The target is the flagellar assembly factor FliW from Romboutsia. Its binding site spans strands, loops and short helical segments, with hydrophobic side chains interspersed among polar and charged ones.

Target sequence: MDILFEKGIPGFENYNTFLVEEIKENKNFISMISKDDLNVGFVCVSPFEIKKDYEIELNEDTINELNIKDYKDVLVLSLITLGNSIDTSTVNLRAPIIININNNRGKQLILEDTKYNIKEPLTGSENNASN

Starting minibinder, 74 residues: MKKIKYNSNGFEGDISKETMLELIKKALERYEELYESGEIDIFPNPDQDSEEQAEVNYEFIKILAEVIEEEEKQ

The two are predicted to dock like this:
Amino acid sequence: MDILFEKGIPGFENYNTFLVEEIKENKNFISMISKDDLNVGFVCVSPFEIKKDYEIELNEDTINELNIKDYKDVLVLSLITLGNSIDTSTVNLRAPIIININNNRGKQLILEDTKYNIKEPLTGSENNASN
Amino acid sequence: MKKIKYNSNGFEGDISKETMLELIKKALERYEELYESGEIDIFPNPDQDSEEQAEVNYEFIKILAEVIEEEEKQ
């Protein structure tokens, strides 16, 4: 599905339209590839599968910006940052991608509560977030 | 004011986190092979800037797709 990020994504403000799809129909991996530049892509996973008890609350600005009328239409994705191995790879739990699948609008929401890490280790069990 | 605790629109996978991590690991291993052979001229590392990360992600998506297909063909 083609998703419009009206203001782009932080760091990629010139890229407004992304193709968001399951990678080889595997629901665990979502790709976001810019239609403005095919060399710009993101690998996404569900944060709810990565972190037990993960939850978010949408602020009023996000609800209005995306014209969210039913929370069943909200898709939440987290971006992976690849390191040189699985052990150095992270997931951004503090700034999820929020998509309204009813009108195909999206944004990256930076959560106000800092309880989630920008660079959460994918393996999760070996590192302490306090470091 | 409503809290979101899951994706209710069918974008939630059903494999374990351990299986997800193994697929990512296999794709990174294949990525490294392609980089060492010269077929791809960039490899992921933790110090890359946003543009380099996006380029790496694009290559990784293609590789991960191949790995997923191979694992499901079993």
């Amino acid at each position: 599905m083609d998703i419009l990020f009206e203001k782009g994504i932080p760091g990629f403000e010139n890229y407004n339209t992304f193709l968001v799809e399951e990678i080889k129909e595997n629901k665990n991996f979502i790709s976001m590839i810019s239609k403005d530049d095919l060399n710009v892509g993101f690998v996404c996973v569900s944060p709810f599968e990565i972190k037990k008890d993960y939850e978010i609350e949408l602020n009023e600005d996000t609800i209005n910006e995306l014209n969210i009328k039913d929370y069943k239409d909200v898709l939440v994705l987290s971006l992976i940052t690849l390191g040189n191995s699985i052990d150095t790879s992270t997931v951004n739990l503090r700034a999820p991608i929020i998509i309204n699948i009813n009108n195909n609008r999206g944004k990256q929401l930076i959560l106000e509560d800092t309880k989630y890490n920008i660079k959460e280790p994918l393996t999760g069990s070996e590192n302490n977030a306090s470091n | 004011m409503k809290k979101i605790k899951y994706n209710s629109n069918g974008f939630e996978g059903d494999i374990s986190k351990e299986t997800m991590l193994e697929l990512i690991k296999k794709a990174l291993e294949r990525y490294e092979e392609l980089y060492e052979s010269g077929e791809i001229d960039i490899f992921p590392n933790p110090d890359q800037d946003s543009e380099e990360q996006a380029e790496v992600n694009y290559e990784f998506i293609k590789i991960l797709a191949e790995v997923i297909e191979e694992e499901e063909k079993q």

All structures and binding outcomes described here are computed predictions, not measurements. The binder meets FliW through an N-terminal strand, two helices and their connecting loops. Each variant is compared with the parent sequence, the best design up to that point. Mutations are always in the binder, and FliW residues are labelled as target residues.

## Variant 1: K17R, F43M, P44H, I61F

K17 hydrogen-bonds to the backbone of target I50, F43 and P44 touch target N84 and L82 respectively, and I61 in helix 2 rests on target I23, S31, I33 and V43. The variant ranks lower and is discarded. Both loop contacts fade, F61 loses target V43, and N57 loses target G41 and F42. The bulkier F61 may shift helix 2, although no mutation is isolated.

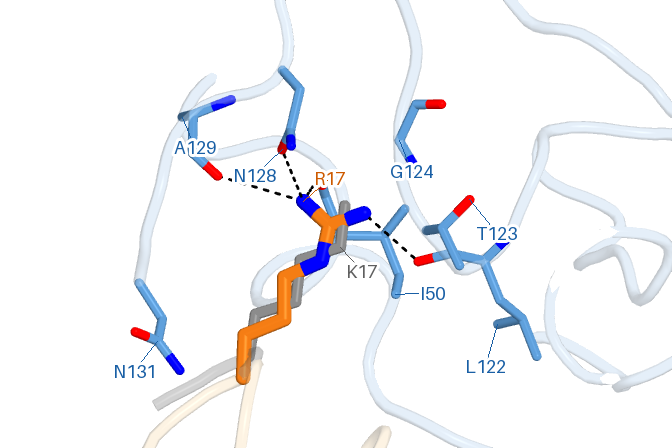
K17R near target I50 and L122, with the old side chain gray, the new one orange and target residues blue. These views use one predicted model apiece and draw its polar contacts as dashes; the text follows the consensus of the predictions, so the two can differ.

## Variant 2: S50P

S50, early in helix 2, lies against target F12. Proline is predicted to be harmless but offers no gain, so the parent stays. The contact persists, and the ring is probably tolerated because a helix's first turn needs no backbone NH donor.

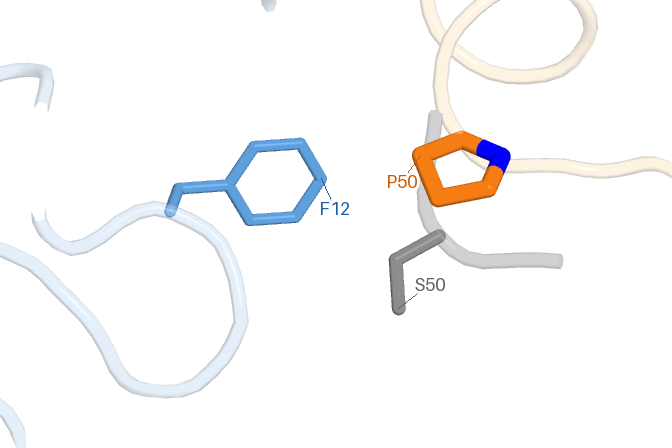
S50P beside target F12.

## Variant 3: N7L, M20L, N45T, F60L

N7 contacts target F48, L75 and the V76 backbone, while M20 covers target F29, V45 and I50. N45 grazes target L82–N84, and F60 meets target V43 and L82. Predicted affinity is essentially unchanged, and the parent is retained. L7 loses its contacts, but L20 and L60 keep most of theirs. A new backbone hydrogen bond between S16 and target N28 may compensate.

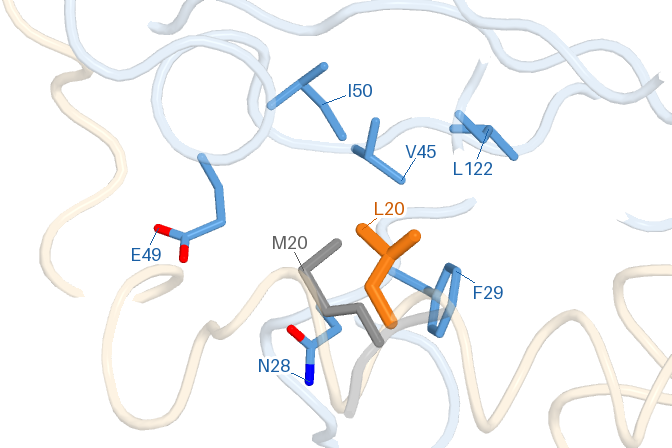
M20L near target N28, F29, V45 and I50.

## Variant 4: K2Y, P44R, E55S, L64E

K2 touches target Y71, P44 target L82, and L64 target F29, while binder E55 brushes target N39. By the model, this variant is far less likely to bind, and it is dropped. No reliable bound arrangement emerges. Placing a carboxylate against the ring of target F29 is a plausible cause, but the other mutations may contribute.

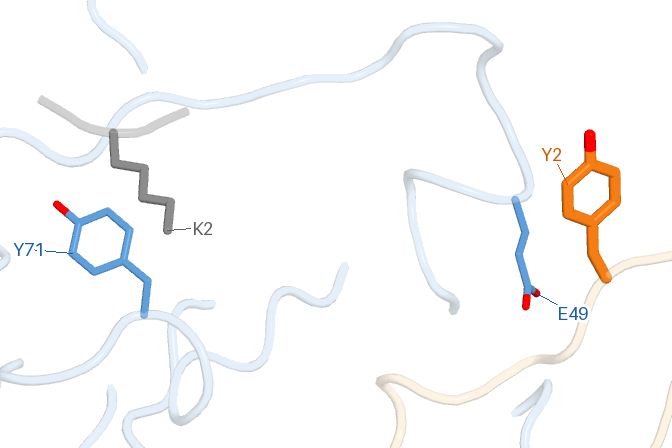
K2Y near target E49 and Y71, with the variant overlaid on the parent's pose.

## Variant 5: N45I

N45, in the loop between the helices, only skims target L82–N84. The variant ranks about level and is not adopted. Isoleucine remains just as peripheral, which may explain why its hydrophobicity adds little, even though P46 now reaches target N84.

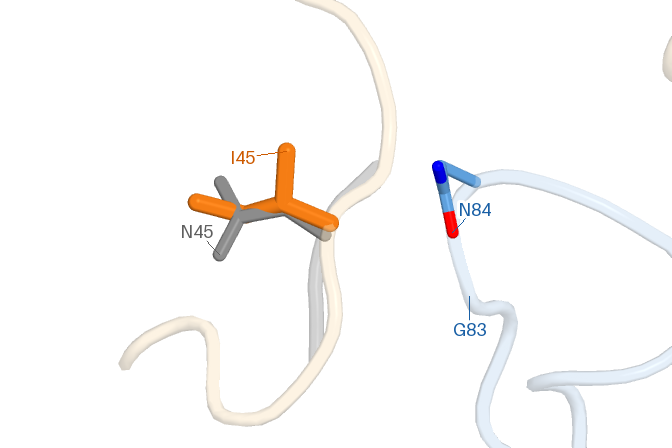
N45I beside target G83 and N84.

## Variant 6: Q53D, F60Y, E69D, E72T

Along helix 2, F60 covers target V43 and L82, and E69 forms a salt bridge with target K24. Q53 lightly touches target T81, as E72 does target K24 and N26. The combination is predicted to impair binding and is rejected. The salt bridge disappears, and D53 and T72 have no stable partners. Y60 keeps both contacts, but its hydroxyl may suit these nonpolar neighbours poorly.

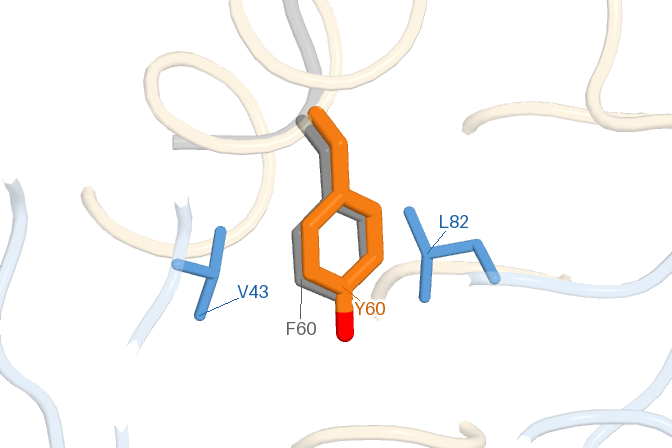
F60Y against target V43 and L82.

## Variant 7: G13S, K17Y, N45S, A65E

G13 and N45 make only glancing contacts, K17 bonds to the backbone of target I50, and A65 touches target K24. The model finds binding about equally likely, so the parent stands. Y17 lies against target I50 and bonds to the target L122 backbone, while N9 loses its bond to target V74. Gains and losses may cancel.

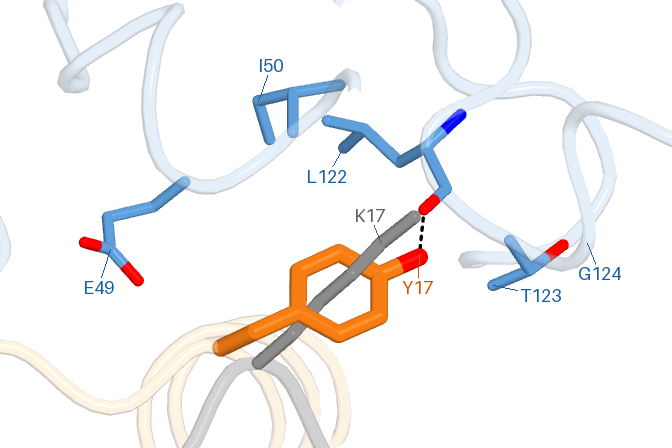
K17Y near target I50 and L122.

## Variant 8: D14Y, I15L, E51Q, Y58R

In the first loop, D14 grazes target N28 and I15 rests on it. In helix 2, E51 has no stable partner and Y58 skims target L38 and N39. Predicted affinity is higher, and this variant becomes the parent sequence.

Y14 and L15 both form backbone hydrogen bonds with target N28, and Q51 meets target F12. R58 lies along target I33 and N39 and bonds to the target L38 backbone, a role suited to arginine's long chain and donor-rich tip. Better anchoring of both regions probably helps, but no single mutation can be credited.

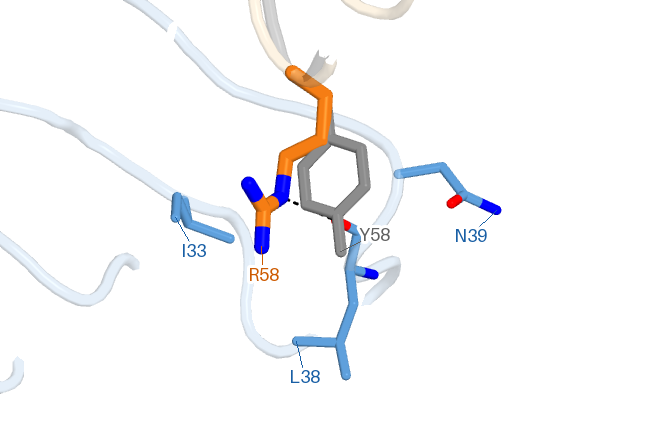
Y58R among target I33, L38 and N39.

## Variant 9: N45S

N45 still sits at the edge of target L82–N84. Serine is predicted to be neutral and is not carried forward. It grazes only target L82, again suggesting that this side chain contributes little.

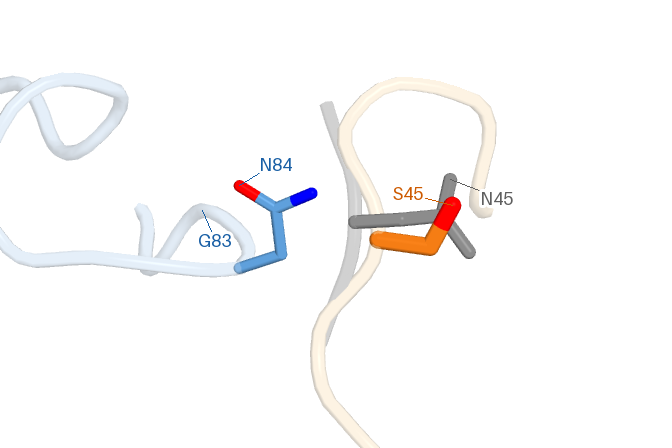
N45S near target G83 and N84.

## Variant 10: A65G

A65 in helix 2 makes marginal contact with target I23 and K24. The ranking hardly moves, and alanine stays. Glycine is similarly placed, so the methyl group appears dispensable, although neighbouring I68 loses its contact with target K24.

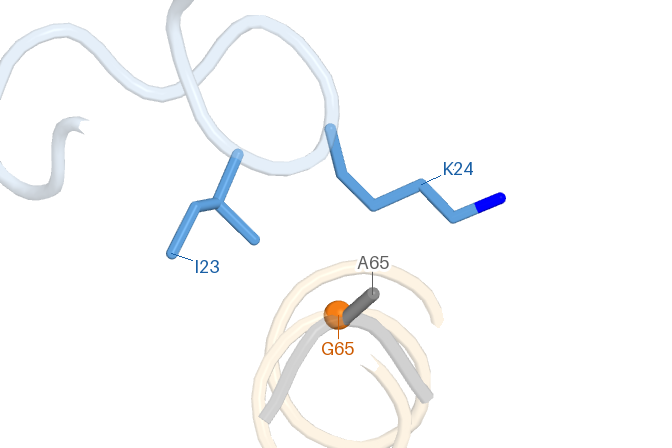
A65G beside target I23 and K24.

## Variant 11: N9D, Q51T, L64E, E69D

N9 bonds to the backbones of target K72 and V74 and touches target I101. Q51 meets target F12, L64 covers target F29, and E69 pairs with target K24. Predicted affinity is far lower, and the variant is discarded. The binder cannot be placed with confidence. L64E is shared with variant 4, strengthening the suspicion that charge beside target F29 is costly, though N9D also removes a hydrogen-bond donor.

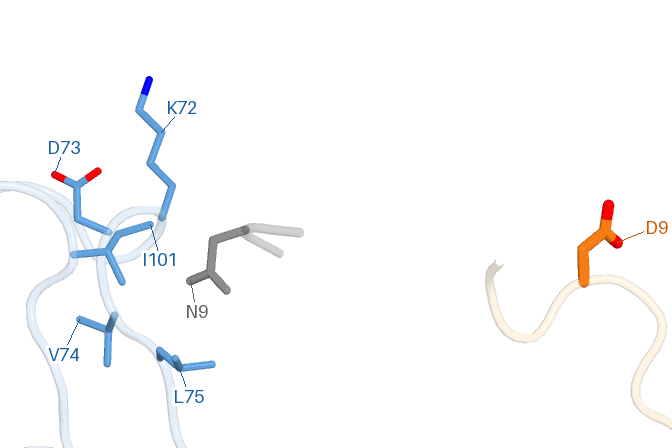
N9D near target K72, V74 and I101, with the variant overlaid on the parent's pose.

## Variant 12: E32K

E32 in helix 1 has no lasting contact with FliW. Reversing its charge is predicted to be harmless, and the parent is unchanged. Lysine finds no partner either, consistent with a position outside the interface.

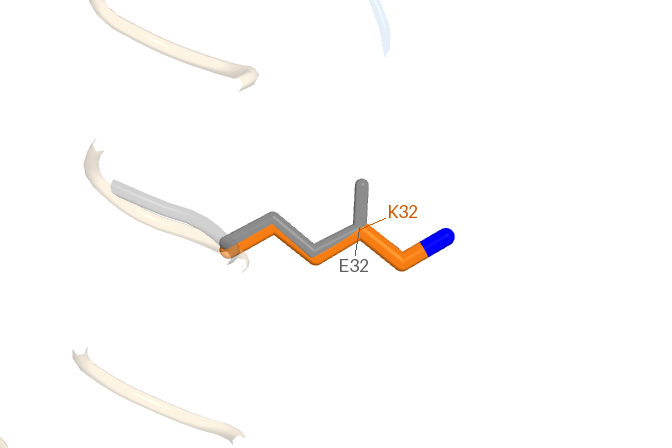
E32K, with no target residue close enough to be drawn.

## Variant 13: K3A, N7V, E12H, I61F

K3 forms a salt bridge with target E55, and N7 contacts target F48, L75 and the V76 backbone. E12 brushes target K27 and E49, and I61 sits on target I23, S31 and V43. This variant ranks far lower and is dropped.

The salt bridge and N7's hydrogen bond vanish, as does the backbone pairing of I4 with target I56. F61 again loses target V43. Because losing N7's contacts is tolerated in variant 3, wider loosening of the strand, perhaps together with I61F, is the likelier explanation.

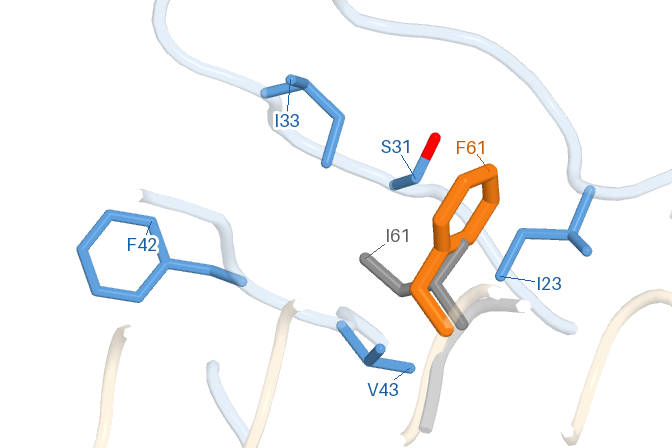
I61F among target I23, S31, I33 and V43.

## Variant 14: E18W, L21I, N57H, I68V

E18 has no stable partner, and L21 touches target L122. N57 lies along target G41–V43, bonding to the backbone, and I68 contacts target I23, K24, N26 and F29. The variant ranks alongside the parent and is not kept. H57 bonds to the backbones of target V43 and I80, and I21 adds target I86 and T123. The shorter V68 loses target I23 and K24, possibly offsetting these gains.

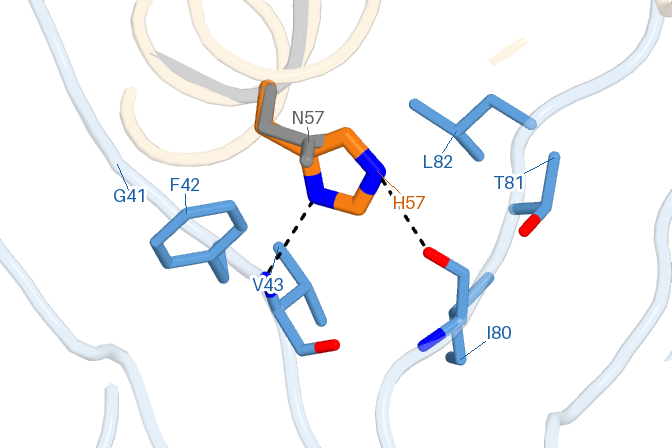
N57H near target G41–V43 and I80–L82.

## Variant 15: E69D

E69 forms a salt bridge with target K24. Shortening it leaves predicted affinity about the same, and glutamate is retained. D69 still touches the lysine but loses the bridge, so that loss alone probably does not explain variant 6.

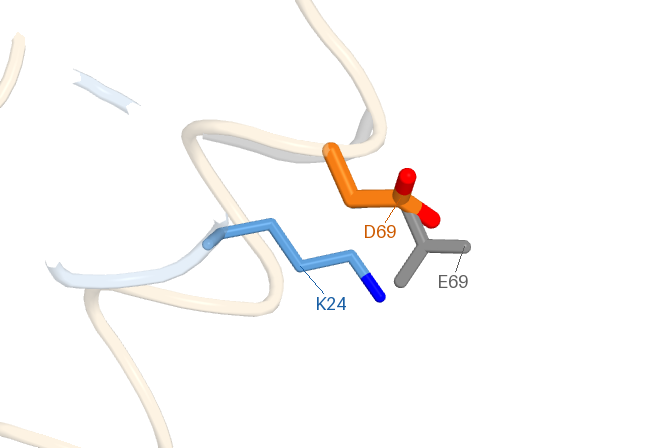
E69D beside target K24.

## Variant 16: E55I

Binder E55, in helix 2, only brushes target N39. The mutation is predicted to improve binding and is carried forward. I55 remains marginal, so its own contacts do not explain the result. Elsewhere, Q51 gains a bond to the target G11 backbone, Q53 meets target T81 and K17 reaches target N127, while N57 loses target G41. Removing a negative charge near an acidic target, or slightly resettling the helix, may be responsible.

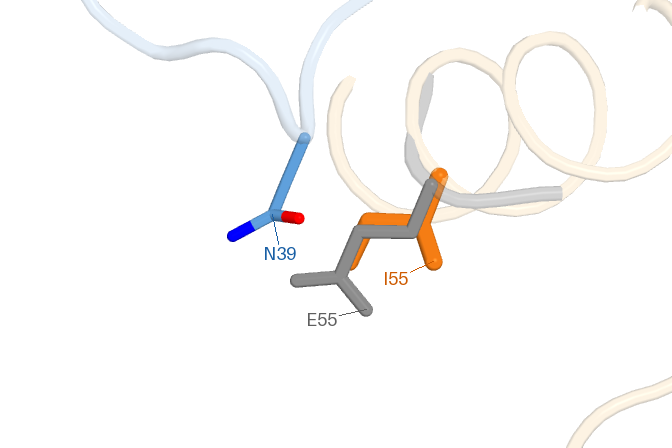
E55I beside target N39.

## Final design

Variant 16 is the best design overall, carrying D14Y, I15L, E51Q, E55I and Y58R. It ranks far higher than the starting design, and its interface is predicted with confidence.

Final sequence: MKKIKYNSNGFEGYLSKETMLELIKKALERYEELYESGEIDIFPNPDQDSQEQAIVNREFIKILAEVIEEEEKQ

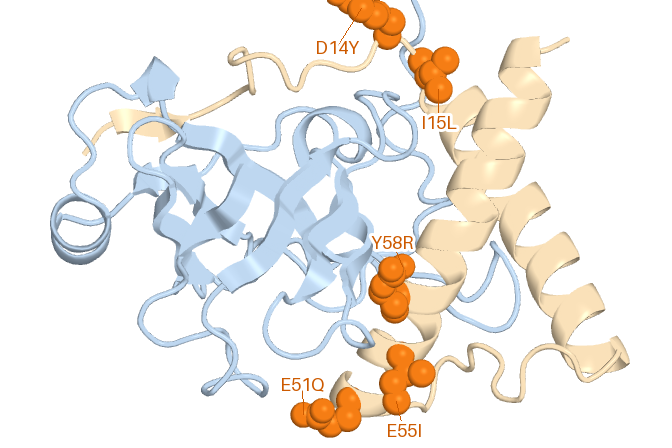
The final complex, with the target pale blue, the binder pale orange and side chains that differ from the start as orange spheres.

## What the predictions favor

The predictions favor a binder whose N-terminal strand pairs with FliW. Hydrophobic I4 bonds through its backbone to target I56 and rests on target L58, Y71 and V74, while K3 and K5 supply positive charge to target E55. Nonpolar M20, L23, I24, L64 and I68 surround target F29, and F60 and I61 cover target V43.

Around these patches, the favored design hydrogen-bonds to the target backbone through polar residues such as N9, Q51, N57 and R58, and holds target N28 through backbone bonds at positions 14 and 15. The mutations at 14, 15, 51 and 58 are supported only as a group, whereas isoleucine at 55 is predicted to help as a single change. Positions 32, 45, 50, 65 and 69 tolerate the substitutions tested singly.

The predictions argue against glutamate at 64, phenylalanine at 61 and combinations that loosen the strand, and more tentatively against tyrosine at 60. Each of these cautions is inferred from variants carrying several mutations.